Mutating an antibody Fv against a glutaredoxin domain-containing protein

The target was a glutaredoxin domain-containing protein from unclassified Chloroflexota: MTLVLYHRIADAECAAVRRIIVERGLKPRIDFQNVLTDAAEAFAAHGGERVPALWDGESLHQGRAAVLDALDGIR

The starting Fv, numbered sequentially along its heavy (H:) and light (L:) chains: VH: QVQLVQSGAEVKKPGASVKVSCKASGYTFTDGAMNWVRQAPGQGLEWIGWISPRGRDTKYNEKFKGRVTMTRDTSISTAYMELSRLRSDDTAVYYCATRGRGLFRVLYYWGQGTLVTVSS VL: DIQMTQSPSSLSASVGDRVTITCKASQNIYDFLAWFQQKPGKAPKALIYSADLLASGVPSRFSGSGSGTDFTLTISSLQPEDFATYYCQQYSIDPRTFGQGTKLEIK

Predicted complex (target, then binder):
């Protein structure tokens, strides 16, 4: 299963989520796509409206709280 | 398997334009932007810009001051980079490169390079 | 623009040596740093992404470390095929920028 984190590098909530991903050892499983560079089309196609957002292959979880909840379901 | 095959070497005079093509084969990287990078003889690598997978967005290195245009033709899986008002210091090998789908977010697939020589 | 500075500019080493190359960013790029290998006449080849993750097909003797502004590429036991120029590249902020390169010569 390919996980995608849509983010902005300098966004404080995105940075907090990225730190948690690294701390949990999930970095190798997550494709980090910066919406300010070359991910804008894919983000919009998934219904993206705010970052951080996690695409789990089925749903887009938008916002820090939703992303963290989705990450808690990953083993 | 993904391959990027570029058009052949070009010799141009100052003031002319060049259009380099990059044909992608393999269907596993449609979510990655096509990046263009150049390397002058004996020098390092310089990023030129990118075009989004569907061609709706572009980002260019400001250094090129509106001289670069990137386009793509999805029907033949080909990206293009056109550089206008060529100068002798535009002499370089021009590469197309893209990242792989999934865990490969760095420029993993590279074309073979296109030498563009600008001389009188 | 983020300036990337590599050290050293060149080095010579013997087969079997441990080699380290450093890359410094002019501002925080978190871990959005890649390392590339380039042999004469060839396109660059990705070695490391996200500062410390090994790209597909790259031998395990290559490793990366660092975050923020200071990054290191290590070759744990140098092989004859590792003769090349190595570049770091930040992809945190456009324009994406490369270090000036480190030429590795094998004795």
């Amino acid at each position: 299963m390919t996980l995608v984190l849509y983010h902005r590098i300098a966004d404080a909530e995105c940075a907090a989520v990225r730190r948690i991903i690294v701390e949990r050892g999930l970095k190798p499983r997550i494709d980090f796509q910066n919406v300010l560079t070359d991910a804008a089309e894919a983000f919009a196609a998934h219904g993206g409206e705010r970052v951080p957002a996690l695409w789990d292959g089925e749903s887009l979880h938008q916002g820090r709280a939703a992303v963290l909840d989705a990450l808690d379901g990953i083993r | 398997q993904v391959q990027l095959v570029q058009s052949g070497a070009e010799v141009k005079k100052p003031g002319a334009s060049v259009k380099v093509s990059c044909k992608a084969s393999g269907y596993t990287f449609t979510d990655g932007a096509m990046n263009w990078v150049r390397q002058a003889p004996g020098q390092g690598l310089e990023w030129i810009g990118w075009i989004s997978p569907r061609g709706r967005d572009t980002k260019y290195n400001e250094k090129f001051k509106g001289r670069v245009t990137m386009t793509r033709d999805t029907s033949i899986s080909t990206a293009y980079m056109e550089l206008s008002r060529l100068r002798s210091d535009d002499t370089a090998v021009y590469y197309c490169a893209t990242r792989g789908r999934g865990l490969f977010r760095v420029l993993y697939y590279w074309g073979q390079g296109t030498l563009v020589t600008v001389s009188s | 623009d983020i300036q990337m500075t590599q050290s050293p500019s060149s080095l010579s080493a013997s087969v079997g040596d441990r080699v380290t190359i450093t890359c410094k960013a002019s501002q925080n790029i978190y871990d959005f740093l890649a390392w590339f290998q380039q042999k004469p006449g060839k396109a660059p080849k990705a070695l490391i992404y996200s500062a410390d993750l090994l790209a597909s097909g790259v031998p395990s003797r290559f490793s990366g470390s660092g975050s923020g502004t200071d990054f290191t590429l290590t070759i744990s036991s140098l092989q004859p095929e590792d003769f090349a120029t190595y570049y770091c590249q930040q992809y945190s902020i456009d324009p994406r920028t490369f270090g000036q390169g480190t030429k590795l010569e094998i004795k």

All structures and binding outcomes described here were predicted by computation, not measured.

The first variant, L:F32M, was strongly disfavored by the calculation. In the starting design, this CDR-L1 phenylalanine lay against H7, I9, R18 and F32 of the target. With methionine there, the Fv could not be placed reliably, so there were no new contacts to inspect. Methionine is hydrophobic but narrow and flexible, and it probably could not replace a broad, rigid ring across that patch.

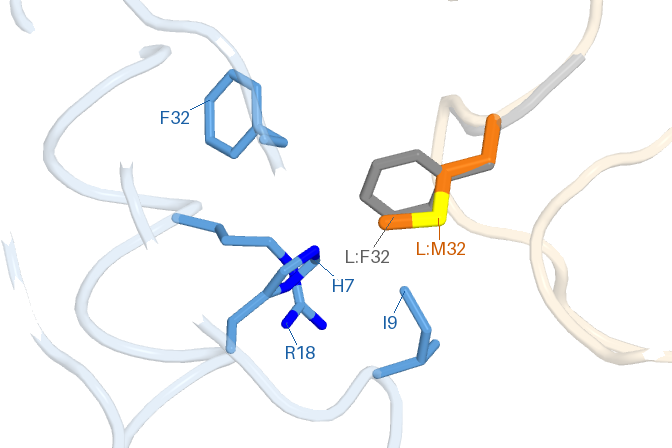
L:F32M laid onto the parent's pose, with the old side chain gray, the new one orange and target H7, I9, R18 and F32 blue. In every panel, a dashed line is a polar contact in that particular model; the text follows the consensus of the predictions, so the two can differ.

With H:F104G in CDR-H3, computed binding went up. The phenylalanine had made no consistent contact with the target, whereas the glycine formed backbone hydrogen bonds to D31 and Q33 on a target strand. H:G102 also gained a backbone hydrogen bond to target D31, and H:R105 settled against target T37. Removing the side chain probably gave the loop the room or flexibility to lie along the strand. This variant became the parent sequence.

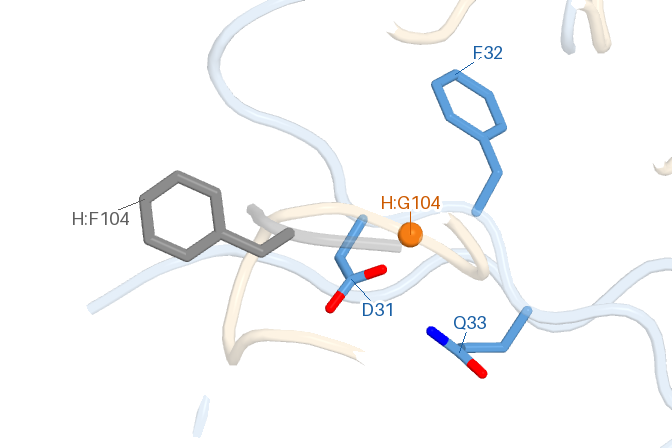
H:F104G beside target D31, F32 and Q33, with the previous binder laid onto the new pose.

H:G104L/L:D94M was a much poorer predicted binder. Leucine lost the glycine's hydrogen bonds to target D31 and Q33, while the CDR-L3 methionine touched target T37 as the aspartate had. H:L103 now rested on target R29, I30 and D31, but the hydrogen bonds from H:G102 to target D31 and H:R105 to target T37 disappeared, as did the packing of H:S52 against target E41. The contacts suggested a rearranged CDR-H3, although the effects of the mutations could not be separated.

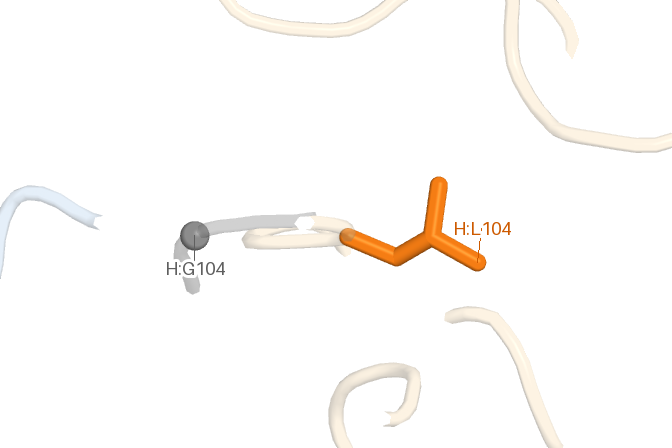
H:G104L, with the previous binder laid onto the new pose and no target residue near enough to draw.

The predicted effect of H:L103A/L:D52Y was strongly negative. In the parent sequence, H:L103 only grazed target D31, while L:D52 in CDR-L2 formed a salt bridge with K27 on a target helix. The variant yielded no trustworthy binding geometry. Replacing the lysine's acidic partner with a bulky neutral ring was a plausible cause, but the shortened heavy-chain residue may also have mattered.

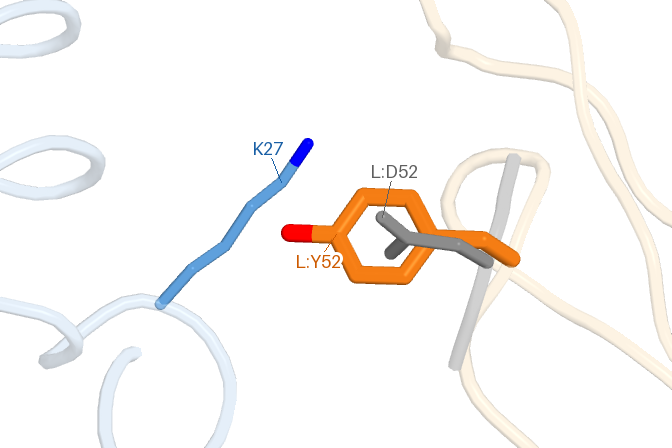
L:D52Y beside target K27.

Computed binding went down with L:F32V. The phenylalanine had covered target H7, I9 and R18, and valine reached only I9. A short, branched side chain apparently could not span the patch. Together with the methionine result, this suggested that hydrophobicity alone was insufficient here and that the size and flat face of the ring mattered.

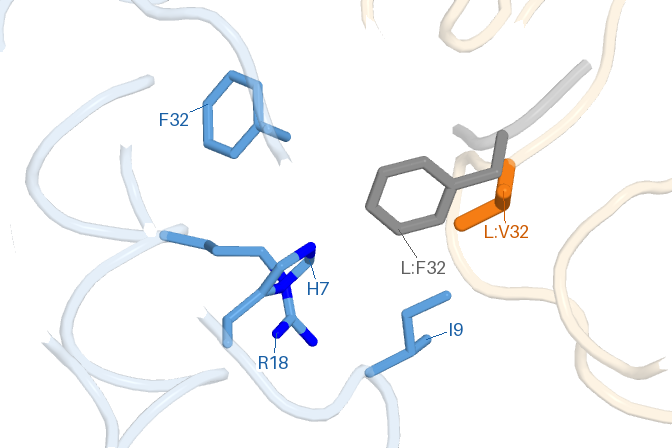
L:F32V with target H7, I9, R18 and F32.

L:Y30S, also in CDR-L1, was disfavored by the calculation. Tyrosine had leaned on I9 in a target loop, and serine scarcely reached it. Elsewhere, the backbone hydrogen bonds from H:G102 to target D31 and from H:G104 to target Q33 were lost. Serine offers an isoleucine little nonpolar surface, and the looser contact may have shifted the Fv enough to disturb CDR-H3.

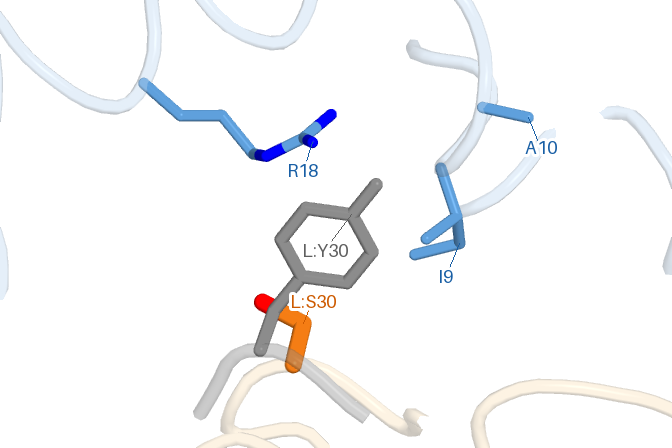
L:Y30S with target I9, A10 and R18.

L:A55L in CDR-L2 gave a better predicted binder. Neither alanine nor leucine kept any lasting contact with the target, and the only gain was that nearby L:S50 now packed against target K27. The larger side chain may have supported the loop from behind, but the contacts did little to explain the result. The mutation joined H:F104G in the parent sequence.

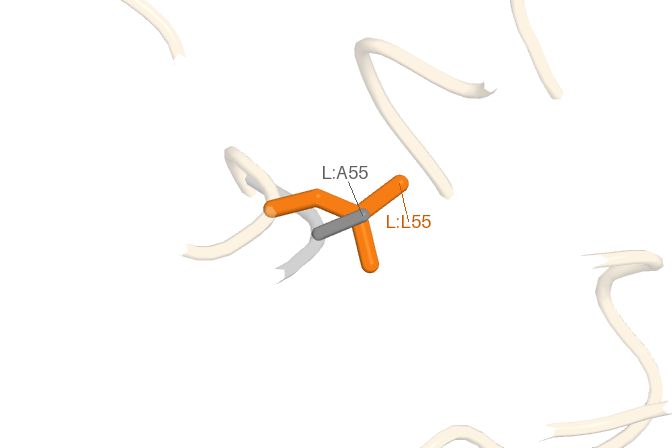
L:A55L, with no target residue near enough to draw.

For H:L103F/H:G104R, the predicted effect was negative. Phenylalanine lay against target P28 and R29, where leucine had only brushed target D31. Arginine found no stable partner, and the backbone hydrogen bonds to target D31 from both H:G104 and H:G102 were lost. H:R56 gained packing and a backbone hydrogen bond with target E41, and L:R96 a salt bridge with target D38, but these apparently did not make up for releasing the strand.

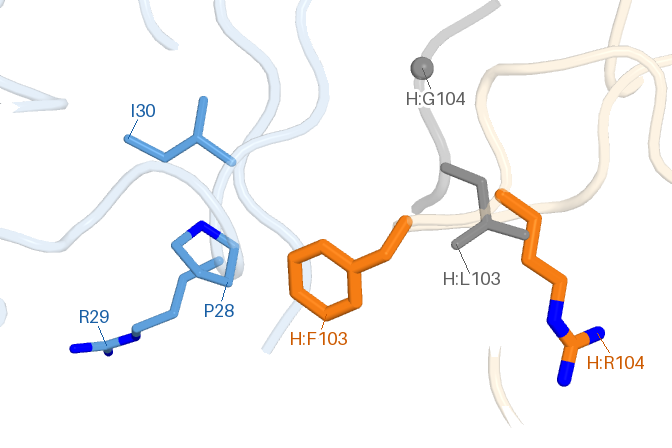
H:L103F/H:G104R near target P28, R29 and I30, with the previous binder laid onto the new pose.

The reversion H:G104F sent computed binding sharply down. Phenylalanine made only glancing contact with target D31 in place of the glycine's hydrogen bond. H:G102 lost its own bond to that aspartate, and H:R105 stopped packing against target T37, although L:R96 gained a salt bridge with target D38. As a single mutation, it supported the inference that a bulky side chain here kept the loop backbone off the strand.

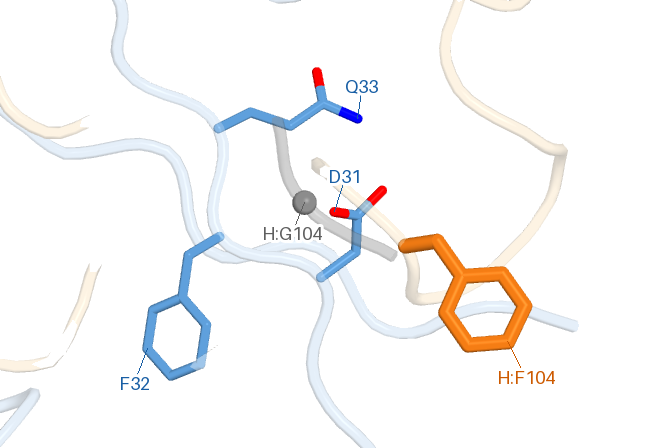
H:G104F with target D31, F32 and Q33.

The calculation favored L:S50D in CDR-L2. Aspartate kept the backbone hydrogen bond to target K27 but gave up the serine's packing against it, and L:R96 gained a salt bridge with target D38. Extra negative charge near the lysine may have helped, although L:D50 formed no salt bridge of its own. The L:R96 bridge was unlikely to be the whole explanation, since it had also appeared in disfavored variants. L:S50D was carried forward.

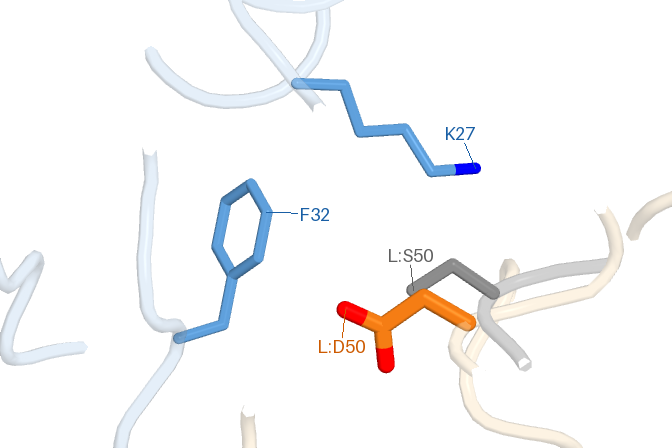
L:S50D with target K27 and F32.

H:A33R in CDR-H1 made a far poorer predicted binder. Alanine had sat directly against target D38, and with arginine no dependable arrangement of the complex emerged. An arginine beside an aspartate can look attractive on charge alone, but a salt bridge also needs space and a suitable approach. A site that fitted a methyl group was probably too tight for so long a side chain.

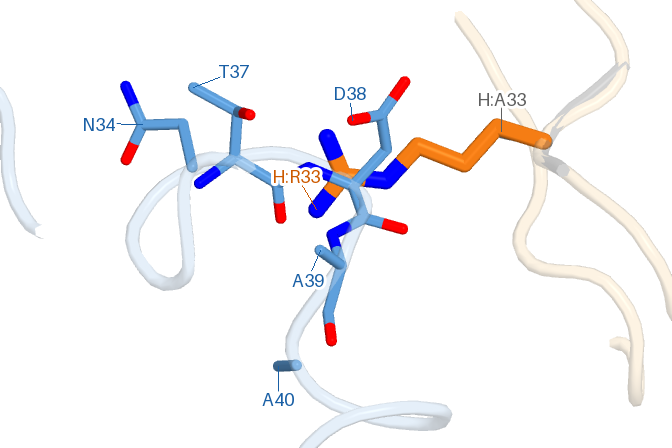
H:A33R laid onto the parent's pose, with target N34, T37, D38, A39 and A40.

H:L103F on its own left computed binding essentially unchanged. Like leucine, phenylalanine merely skimmed target D31, and the loss of a salt bridge between H:R54 and target E41 carried no evident cost. This hinted that H:G104R had been the damaging half of the earlier pair, although the parent sequence had since changed. Leucine was retained.

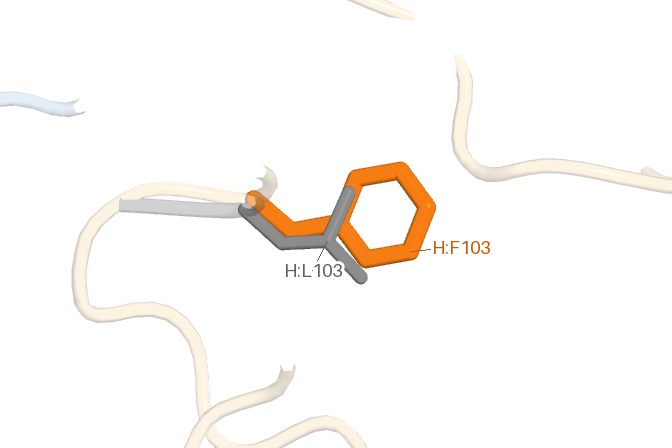
H:L103F, with no target residue within drawing distance.

H:L103S/L:L53Y was heavily disfavored by the calculation. Serine added a backbone hydrogen bond to target D31, and tyrosine lay on target K27 and P28 as L:L53 had. Around the lysine, however, L:D50 traded its backbone hydrogen bond for packing and a salt bridge, while L:D52 lost its salt bridge. L:F32 also came away from target R18. The larger ring may have upset the fit around the lysine, but neither mutation was tested alone.

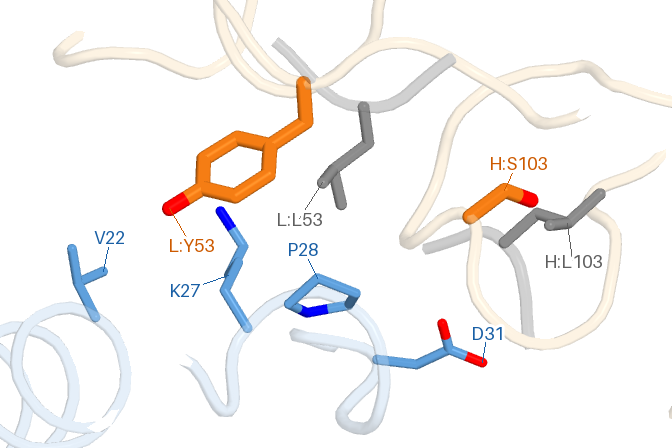
H:L103S/L:L53Y with target V22, K27, P28 and D31.

The predicted effect of H:G100R/L:S92A was positive. Neither glycine nor arginine at the CDR-H3 position engaged the target consistently, and the CDR-L3 alanine kept the backbone hydrogen bond to target N34, which evidently did not need the serine hydroxyl. The only other change was the loss of the salt bridge between H:R54 and target E41. The contacts did not account for the gain, and neither mutation could be credited separately. Both entered the parent sequence.

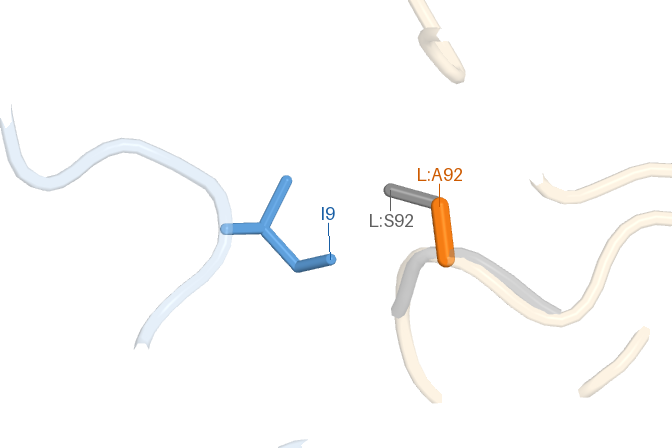
L:S92A beside target I9.

H:G55K/L:Y30D was about as good a predicted binder as the parent sequence. The CDR-H2 lysine packed against target E41 and made a backbone hydrogen bond to it, where glycine had hardly made contact. The aspartate exchanged the tyrosine's packing on target I9 for a salt bridge with target R18. H:A33 gained a backbone hydrogen bond to target D38, and H:R105 and L:A92 gained packing on target T37 and I9, respectively. Against that, H:R99 left target Q33, L:D94 left target T37, and L:R96 lost its bridge to target D38. Gains and losses seemed to cancel, and neither mutation was kept.

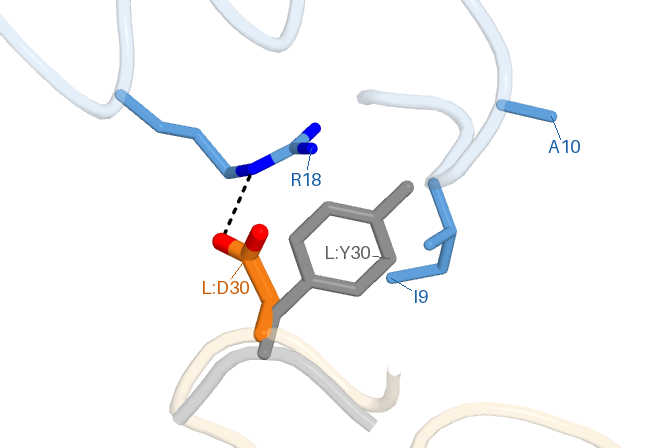
L:Y30D with target I9, A10 and R18.

With the charge reversal H:R105E, computed binding went down. Arginine had hydrogen-bonded to target T37 and formed a salt bridge with target D38. Glutamate packed against target Q33 and N34 and hydrogen-bonded to the N34 backbone, but it brought a negative charge close to target D38. H:G104 also lost its bond to target Q33. Turning attraction into repulsion probably outweighed the new contacts.

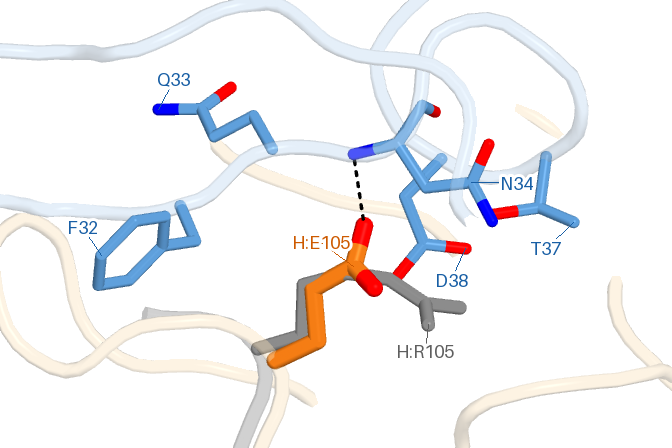
H:R105E with target F32, Q33, N34, T37 and D38.

The best design overall carried H:G100R/H:F104G/L:S50D/L:A55L/L:S92A. It was a far better predicted binder than the starting Fv, and its interface was modelled with confidence.

Its sequence: VH: QVQLVQSGAEVKKPGASVKVSCKASGYTFTDGAMNWVRQAPGQGLEWIGWISPRGRDTKYNEKFKGRVTMTRDTSISTAYMELSRLRSDDTAVYYCATRRRGLGRVLYYWGQGTLVTVSS VL: DIQMTQSPSSLSASVGDRVTITCKASQNIYDFLAWFQQKPGKAPKALIYDADLLLSGVPSRFSGSGSGTDFTLTISSLQPEDFATYYCQQYAIDPRTFGQGTKLEIK

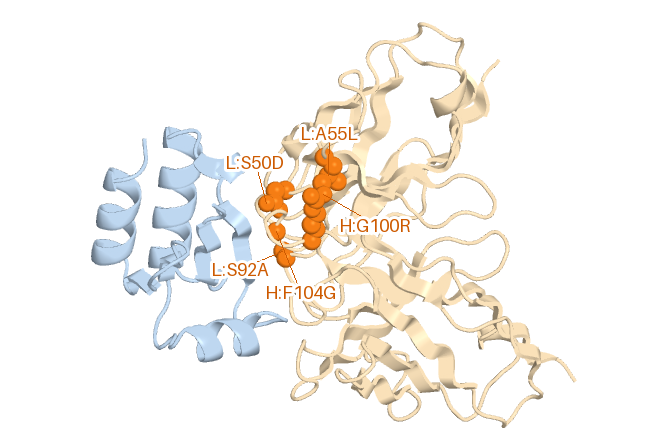
The whole final complex, with the target pale blue, the binder pale orange and the side chains that differ from the start as orange spheres.

Against this target, the predictions favored a CDR-H3 that could bring its backbone up to the strand bearing D31 and Q33. H:G102 and H:G104 supplied the hydrogen bonds, while H:R99 paired with target D31 and lay against target Q33. Every variant that put a large side chain back in place of H:G104 fared worse. Near target T37 and D38, the calculation preferred a positive H:R105 and a small H:A33, accompanied by H:W50, L:D94 and L:R96, with H:S52 and H:R54 holding target E41.

On the light chain, the predictions favored an aromatic L:F32 over target H7, I9, R18 and F32. L:Y30 beside target I9 was preferred to serine, although aspartate was tolerated in combination with H:G55K. Target K27 was best served by the acidic L:D31, L:D50 and L:D52, with L:L53 covering it and target P28. L:A55L and the H:G100R/L:S92A pair helped without new target contacts of their own, so such positions were worth varying too. The changes to avoid, by these predictions, were adding bulk at H:G104, putting arginine at H:A33, removing the L:F32 ring and making H:R105 acidic. Tyrosine at L:D52 or L:L53 was also suspect, though each was seen only alongside another mutation.